A minibinder against a Macrococcus DUF3168 protein

We begin with a helical minibinder of 78 residues, set against a DUF3168 domain-containing protein from Macrococcus. Its second helix lies across helices and loops of the target, while the following loop and the third helix complete the interface. Every structure and outcome here is a computer prediction, and none has been measured.

The target sequence is: MKSPRQQLYDEVFSSISMLGYQVYDLLPMSEVPYPFIVLKHSLTDYRSTQKLNRDMIVTLNVDTWHLAEDRGLHDKTMFQIEQLLIDFQLSDTYGLKVKRINVTEVTDRTTNDELLHGSIEVTYQIN

The starting design is: MILSEEEIERVAVEAYEYLKERGFSEEEAEEIVSRGVQLLRLMRLFPDDDPEEIKRNFERHLPKEYLEVLEEFMRRNQ

The predicted pose of the binder on its target:
Amino acid sequence: MKSPRQQLYDEVFSSISMLGYQVYDLLPMSEVPYPFIVLKHSLTDYRSTQKLNRDMIVTLNVDTWHLAEDRGLHDKTMFQIEQLLIDFQLSDTYGLKVKRINVTEVTDRTTNDELLHGSIEVTYQIN
Amino acid sequence: MILSEEEIERVAVEAYEYLKERGFSEEEAEEIVSRGVQLLRLMRLFPDDDPEEIKRNFERHLPKEYLEVLEEFMRRNQ
């Protein structure tokens, strides 16, 4: 049986894939075509009372990688993923509330290509 | 076609019962219905996106026998 955080991760991962994006759970070890997306999770378990064992606080990180020449595509991708995450609903009975979302963009010149690296950090409360 | 949340819930219950009648376990039926609900909700969220493209991407992530049964159900309940 999956934990609520694992179910959240899996459903976000599959939803991004259904939108047509190439998504990975780790930064690829070998070169892959741009654009691609990396979805990571980290958990900050914040228990304020004993009754809240089912009130889990989960943070997901979505990283997007585009060529710098594709700034329009990058912006559309980031906005679509932002919309997906803000209005996300789990398919089962768990409640989901967005607690915080932070979006940043950095131009990355550490490779031969100039890249746009978008980063979305979303924190949910799962009830 | 874009379904309301109430329509999605109704179709989900009907699909679950159909899958159980076809011999799928409760766990299998729940998984198939969960994926279908995700698909329908993506179509609601992004009505300007091509729903056939979203559906094709969805189909890549399900076993073929699950897809065949789900497609049969959808045809019966247009």

In the middle of the site are the target's Met18 and Leu19. The binder's Leu42 rests on both, Phe46 lies against Leu19, and Asn57 and Phe58 meet Met18. Around them, the binder's Ser34, Gln38, Arg41 and Asp49 supply hydrogen bonds. We compare each candidate with the parent, meaning the best design so far.

The first candidate has glutamine in place of Leu42 and tyrosine in place of Phe58. Predicted binding is much weaker. In the parent, Leu42 touches the target's Ser15, Met18 and Leu19, and Phe58 also leans on Met18. The candidate has no reliable placement. Both mutations bring polar groups to a greasy patch, a plausible cost, though we cannot divide the blame.

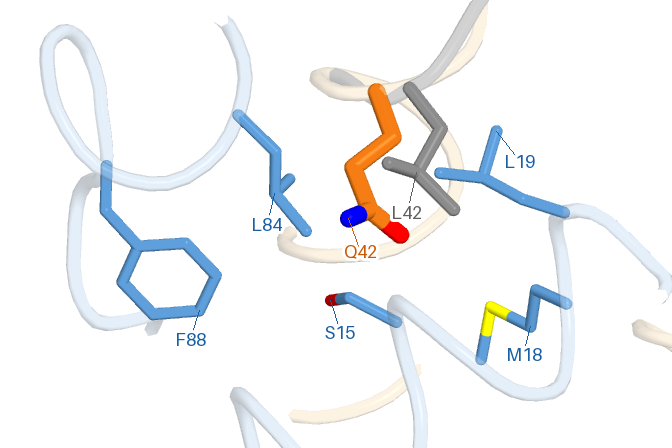
Glutamine (orange) in place of Leu42 (gray), laid onto the parent's pose, with target residues including Ser15, Met18 and Leu19 in blue. In every panel, a dashed line is a polar contact in that particular model; a bond that most other predictions lack is treated as absent in the text.

Next come asparagine in place of Leu45 and leucine in place of Phe46, which are predicted to destabilize the complex severely. Leu45, on the second helix, meets the target's Leu84 and Asp87, while Phe46 reaches from the loop to the target's Leu19, Gln80, Gln83 and Leu84. No dependable complex emerges, perhaps because the new pair offers less nonpolar surface.

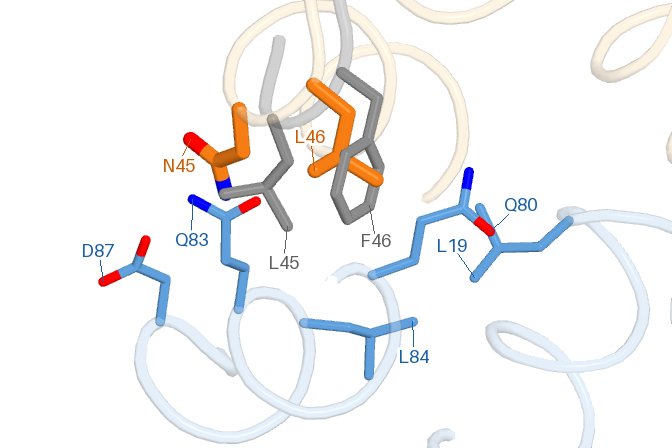
Asparagine in place of Leu45 and leucine in place of Phe46, with the target's Leu19, Gln80, Gln83, Leu84 and Asp87.

Glutamate in place of Ser34, with tyrosine in place of Phe46, is expected to hurt badly. Ser34, on the second helix, hydrogen-bonds to the target's Ser91. Glutamate is longer and charged, and tyrosine adds a hydroxyl to a closely surrounded ring. Either might interfere, but the new arrangement is too uncertain to tell.

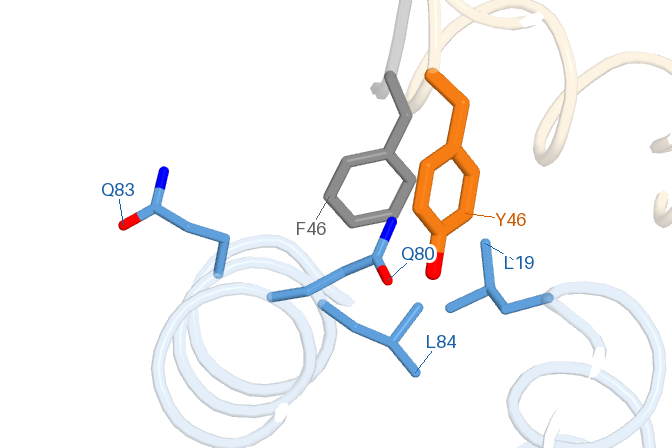
Tyrosine in place of Phe46, overlaid on the parent's pose beside the target's Leu19, Gln80, Gln83 and Leu84.

Now tyrosine in place of Phe46 comes with isoleucine in place of Asn57, and the pair is predicted to be very harmful. Asn57, on the third helix, both touches the target's Met18 and hydrogen-bonds to its backbone. An isoleucine side chain cannot make that bond. The tyrosine also remains a suspect, and there is no trustworthy structure to inspect.

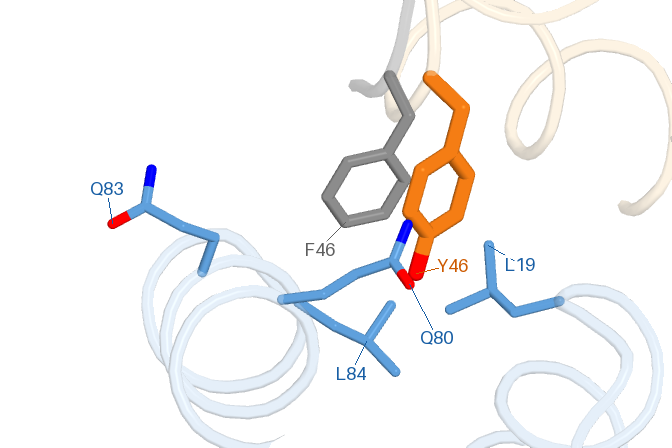
Tyrosine in place of Phe46, set on the parent's pose among the target's Leu19, Gln80, Gln83 and Leu84.

With isoleucine in place of Gln38 and histidine in place of Phe46, predicted binding is far weaker. Gln38, on the second helix, hydrogen-bonds to the target's Ser14 and lies against Glu11 and Met18. Isoleucine gives up that bond, and histidine brings a more polar ring toward the target's leucines. The binder's position becomes uncertain, so these remain possible causes.

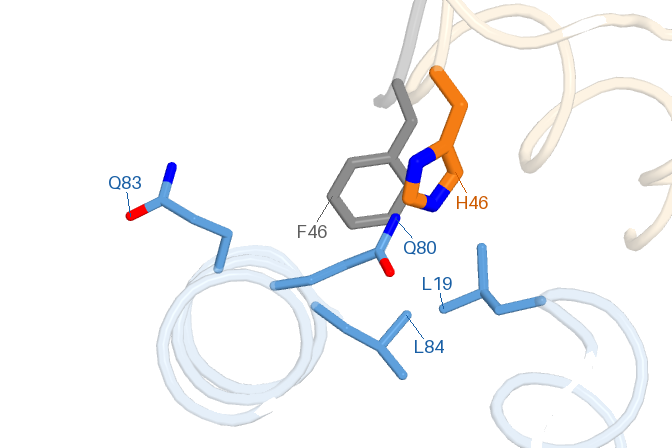
Histidine in place of Phe46, laid onto the parent's pose, with the target's Leu19, Gln80, Gln83 and Leu84.

Take a single mutation, tyrosine in place of Asn57. It is predicted to destabilize the complex greatly. No convincing binding position remains, and here we can assign the effect to one residue. The short amide probably suits the distance to the backbone of the target's Met18 in a way that a long aromatic side chain cannot.

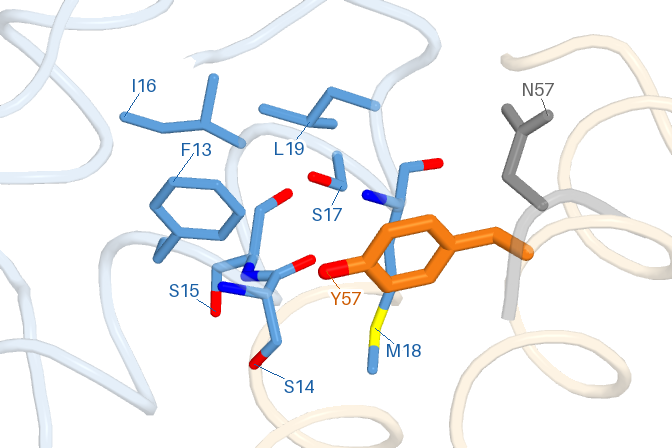
Tyrosine in place of Asn57, overlaid on the parent's pose along the target's Phe13 to Leu19.

Phenylalanine in place of Asn57 and tyrosine in place of Phe58 are expected to hurt a great deal. Both original residues touch the target's Met18, and the candidate's contacts cannot be read with confidence. Losing the asparagine's backbone hydrogen bond could be enough, so we learn little about the tyrosine.

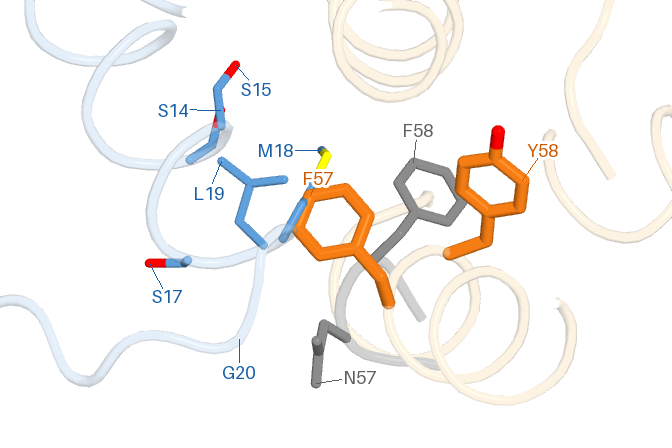
Phenylalanine in place of Asn57 and tyrosine in place of Phe58, set on the parent's pose near the target's Ser17, Met18 and Leu19.

Here is lysine in place of Leu42, with valine in place of Ile54. The combination is predicted to be highly harmful, leaving the binder without a clear seat. Ile54, on the third helix, only grazes the target's Met18 and Leu19, and valine is smaller still. Lysine would put a charge where Leu42 covers those same residues, and burying a charge is usually costly.

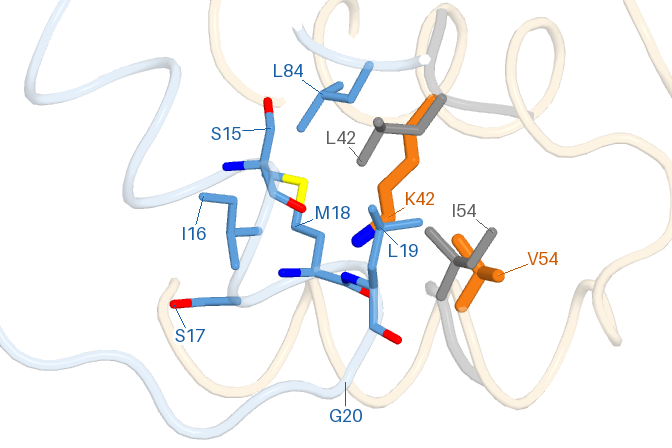
Lysine in place of Leu42 and valine in place of Ile54, laid onto the parent's pose near the target's Ser15, Met18 and Leu19.

With leucine in place of both Ile54 and Phe58, predicted binding is stronger. Leu54 settles against the target's Leu19, which isoleucine hardly reaches, and Leu58 keeps the contact with Met18. Leucine branches farther from the backbone than isoleucine, which may explain the new packing, although neither mutation is tested alone. This candidate becomes the parent.

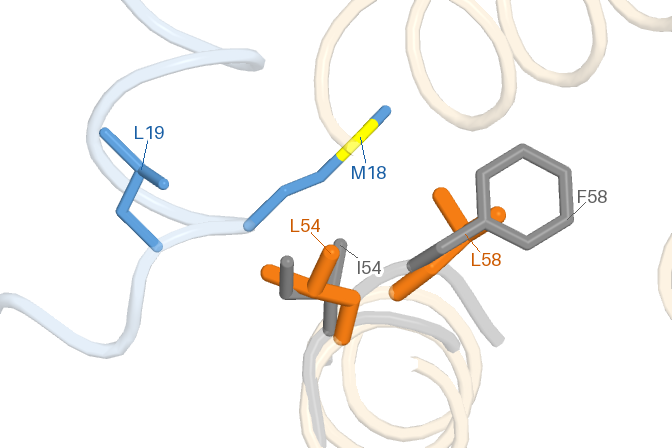
Leucine in place of Ile54 and of Phe58, with the target's Met18 and Leu19.

Farther along the third helix, serine in place of His61 is predicted to be helpful. The histidine hydrogen-bonds to the target's Ser17, whereas serine makes no lasting contact. A hydrogen bond from the binder's Arg35 to the target's Ser14 disappears too, so the contacts do not explain the gain. We carry Ser61 forward.

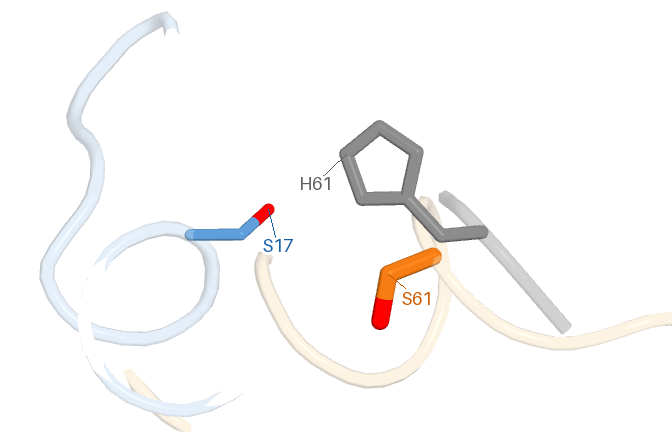
Serine in place of His61, with the target's Ser17.

Leucine in place of Glu5 and proline in place of Asp49 are predicted to destabilize the complex markedly. Position 5, on the first helix, just brushes the target's Gln89 either way. In the loop, proline loses the aspartate's hydrogen bond to the target's Gln80. The binder's Leu42, Phe46 and Leu58 also part from the target's Ser15, Leu84 and Met18, respectively, although its Arg41 gains a hydrogen bond to the backbone of Gln89. Proline may be reshaping the loop and disturbing the packing around it.

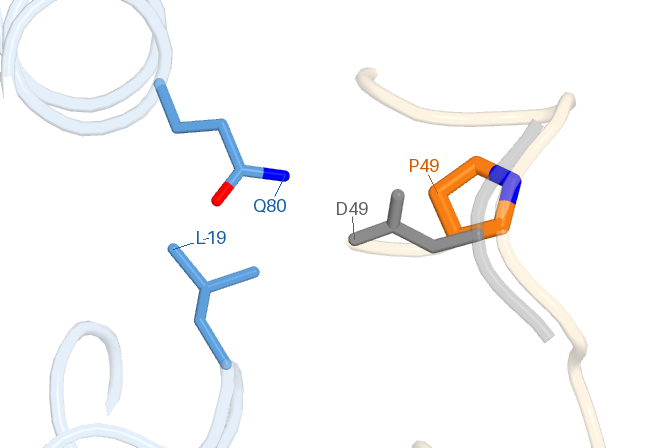
Proline in place of Asp49, with the target's Leu19 and Gln80.

On the second helix, phenylalanine in place of Leu39 is predicted to be harmless, with no clear benefit. The ring rests on the target's Met18, which leucine scarcely touches, but the binder's Arg35 and Gln38 lose their packing on that methionine. It looks like an even trade, and the parent stays as it is.

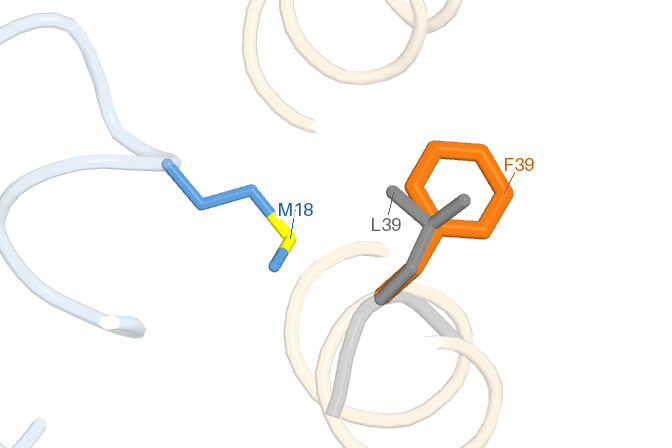
Phenylalanine in place of Leu39, with the target's Met18.

With serine in place of Arg41 and glutamine in place of Asn57, predicted binding is much weaker. Arg41 reaches from the second helix to a target loop, lying against Gln89 and hydrogen-bonding to it and to the backbone of Leu90. Neither replacement holds a steady contact, and the binder sits differently. Serine is presumably too short, while glutamine may carry its amide too far for the backbone of the target's Met18.

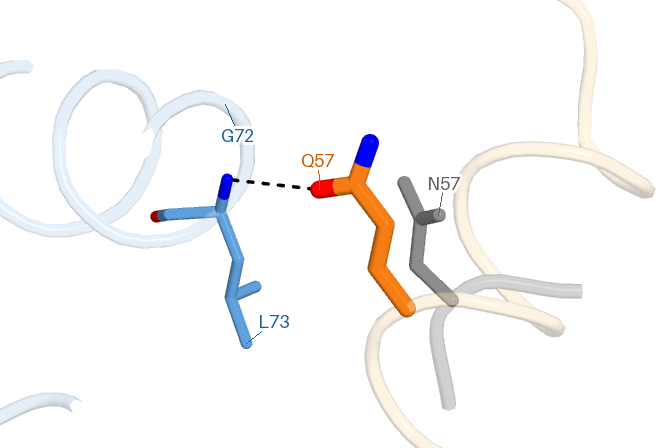
Glutamine in place of Asn57, with the parent laid onto the new pose near the target's Gly72 and Leu73.

Phenylalanine in place of Gln38 and tryptophan in place of Leu54 are expected to hurt severely. The parent uses these positions to hydrogen-bond to the target's Ser14 and to cover Leu19. The candidate cannot be placed reliably, and one or both rings may be too bulky for the space.

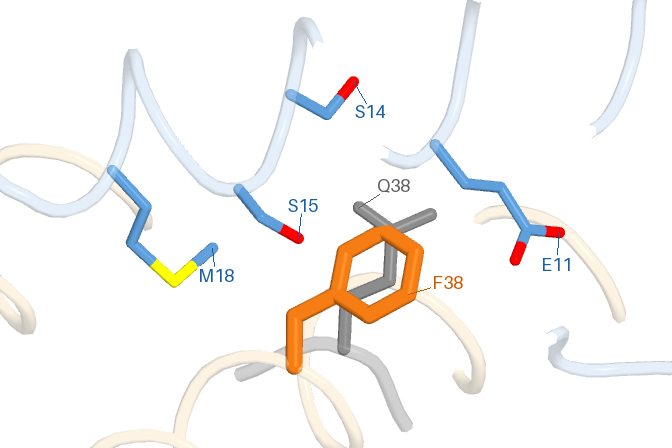
Phenylalanine in place of Gln38, with the target's Glu11, Ser14, Ser15 and Met18.

Arginine in place of both Gln38 and Leu42 is predicted to be very harmful. Although the target's acidic Glu11 is near position 38, no credible complex results. Both original residues lie against the target's Met18, and long, charged side chains probably suit that surface poorly. That fits the candidates with glutamine and lysine at position 42.

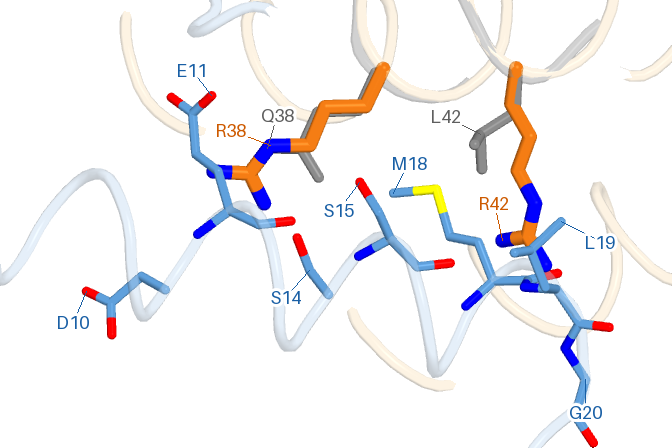
Arginine in place of Gln38 and of Leu42, overlaid on the parent's pose near the target's Glu11, Ser15, Met18 and Leu19.

Phenylalanine in place of Leu39 returns, this time with alanine in place of Val69, and together they are predicted to stabilize the complex. As before, Phe39 takes over packing on the target's Met18 from the binder's Arg35 and Gln38. Since that mutation alone changes little, the alanine makes the difference in this setting. Yet position 69, on the fourth helix, has no steady target contact before or after, so an effect on the binder's own packing is only a guess. Both mutations join the parent.

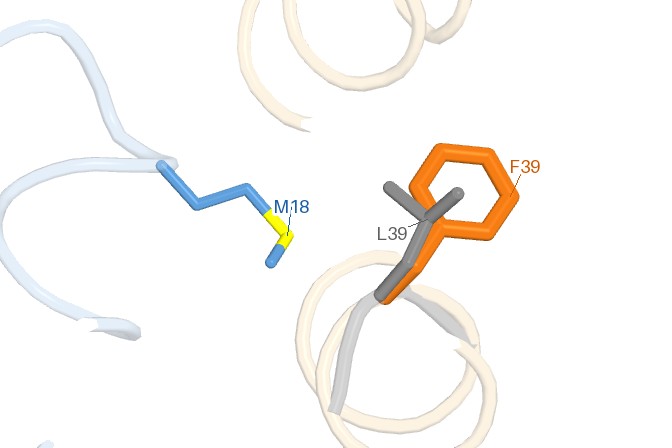
Phenylalanine in place of Leu39, beside the target's Met18.

Now consider isoleucine in place of Gln38 with glutamate in place of Asp49. This pair is expected to help. Ile38 gives up the hydrogen bond to the target's Ser14, keeps touching Glu11, and adds packing on Ser15 and Met18. Glu49 preserves the hydrogen bond to the target's Gln80. Meanwhile, the binder's Ser34 loses its bond to the target's Ser91, and its Arg35 no longer packs against Ser14. Added nonpolar contact may outweigh these losses, though the credit cannot be separated. We keep both mutations, and the result suggests that histidine at position 46 is the likelier problem in the earlier Ile38 candidate.

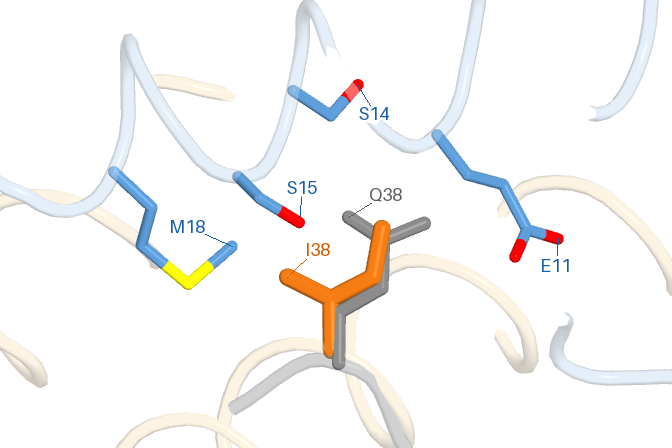
Isoleucine in place of Gln38, with the target's Glu11, Ser14, Ser15 and Met18.

That candidate is the best overall, with predicted binding far stronger than the starting design's and a confidently modelled interface. It carries Ile38, Phe39, Glu49, Leu54, Leu58, Ser61 and Ala69.

Its sequence is: MILSEEEIERVAVEAYEYLKERGFSEEEAEEIVSRGVIFLRLMRLFPDEDPEELKRNLERSLPKEYLEALEEFMRRNQ

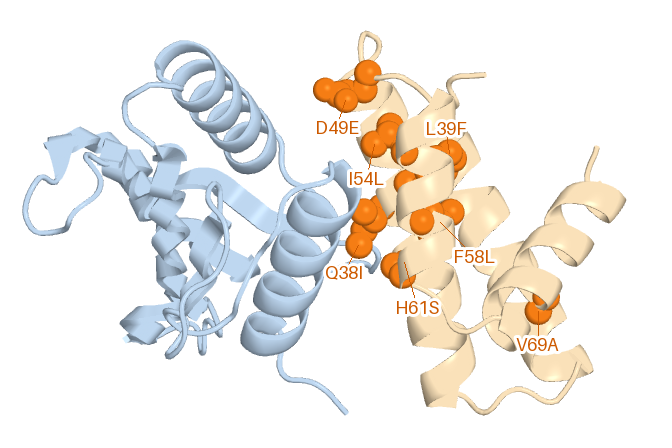
The whole final complex, with the target pale blue, the binder pale orange and the side chains that differ from the start as orange spheres.

So what does this target want? The predictions favor a nonpolar cover over its Met18 and Leu19, built from the binder's Ile38, Phe39, Leu42, Leu54 and Leu58, with Phe46 reaching across to the target's Leu84 and the binder's Leu45 alongside. Around that cover, they favor polar side chains of suitable reach: asparagine at 57 for the backbone of the target's Met18, arginine at 41 for its Gln89 and Leu90, and an acidic residue at 49 for its Gln80. Small residues at binder positions 61 and 69 are also favored, for reasons the contacts leave open.

The clearest thing to avoid is replacing the binder's Asn57. The other warnings come from paired mutations and are less certain: polar or charged residues at 42, substitutes for Phe46, proline at 49, a short side chain at 41, and large rings at 38 and 54. Across the middle of this site, the predictions favor nonpolar side chains that fit closely without crowding.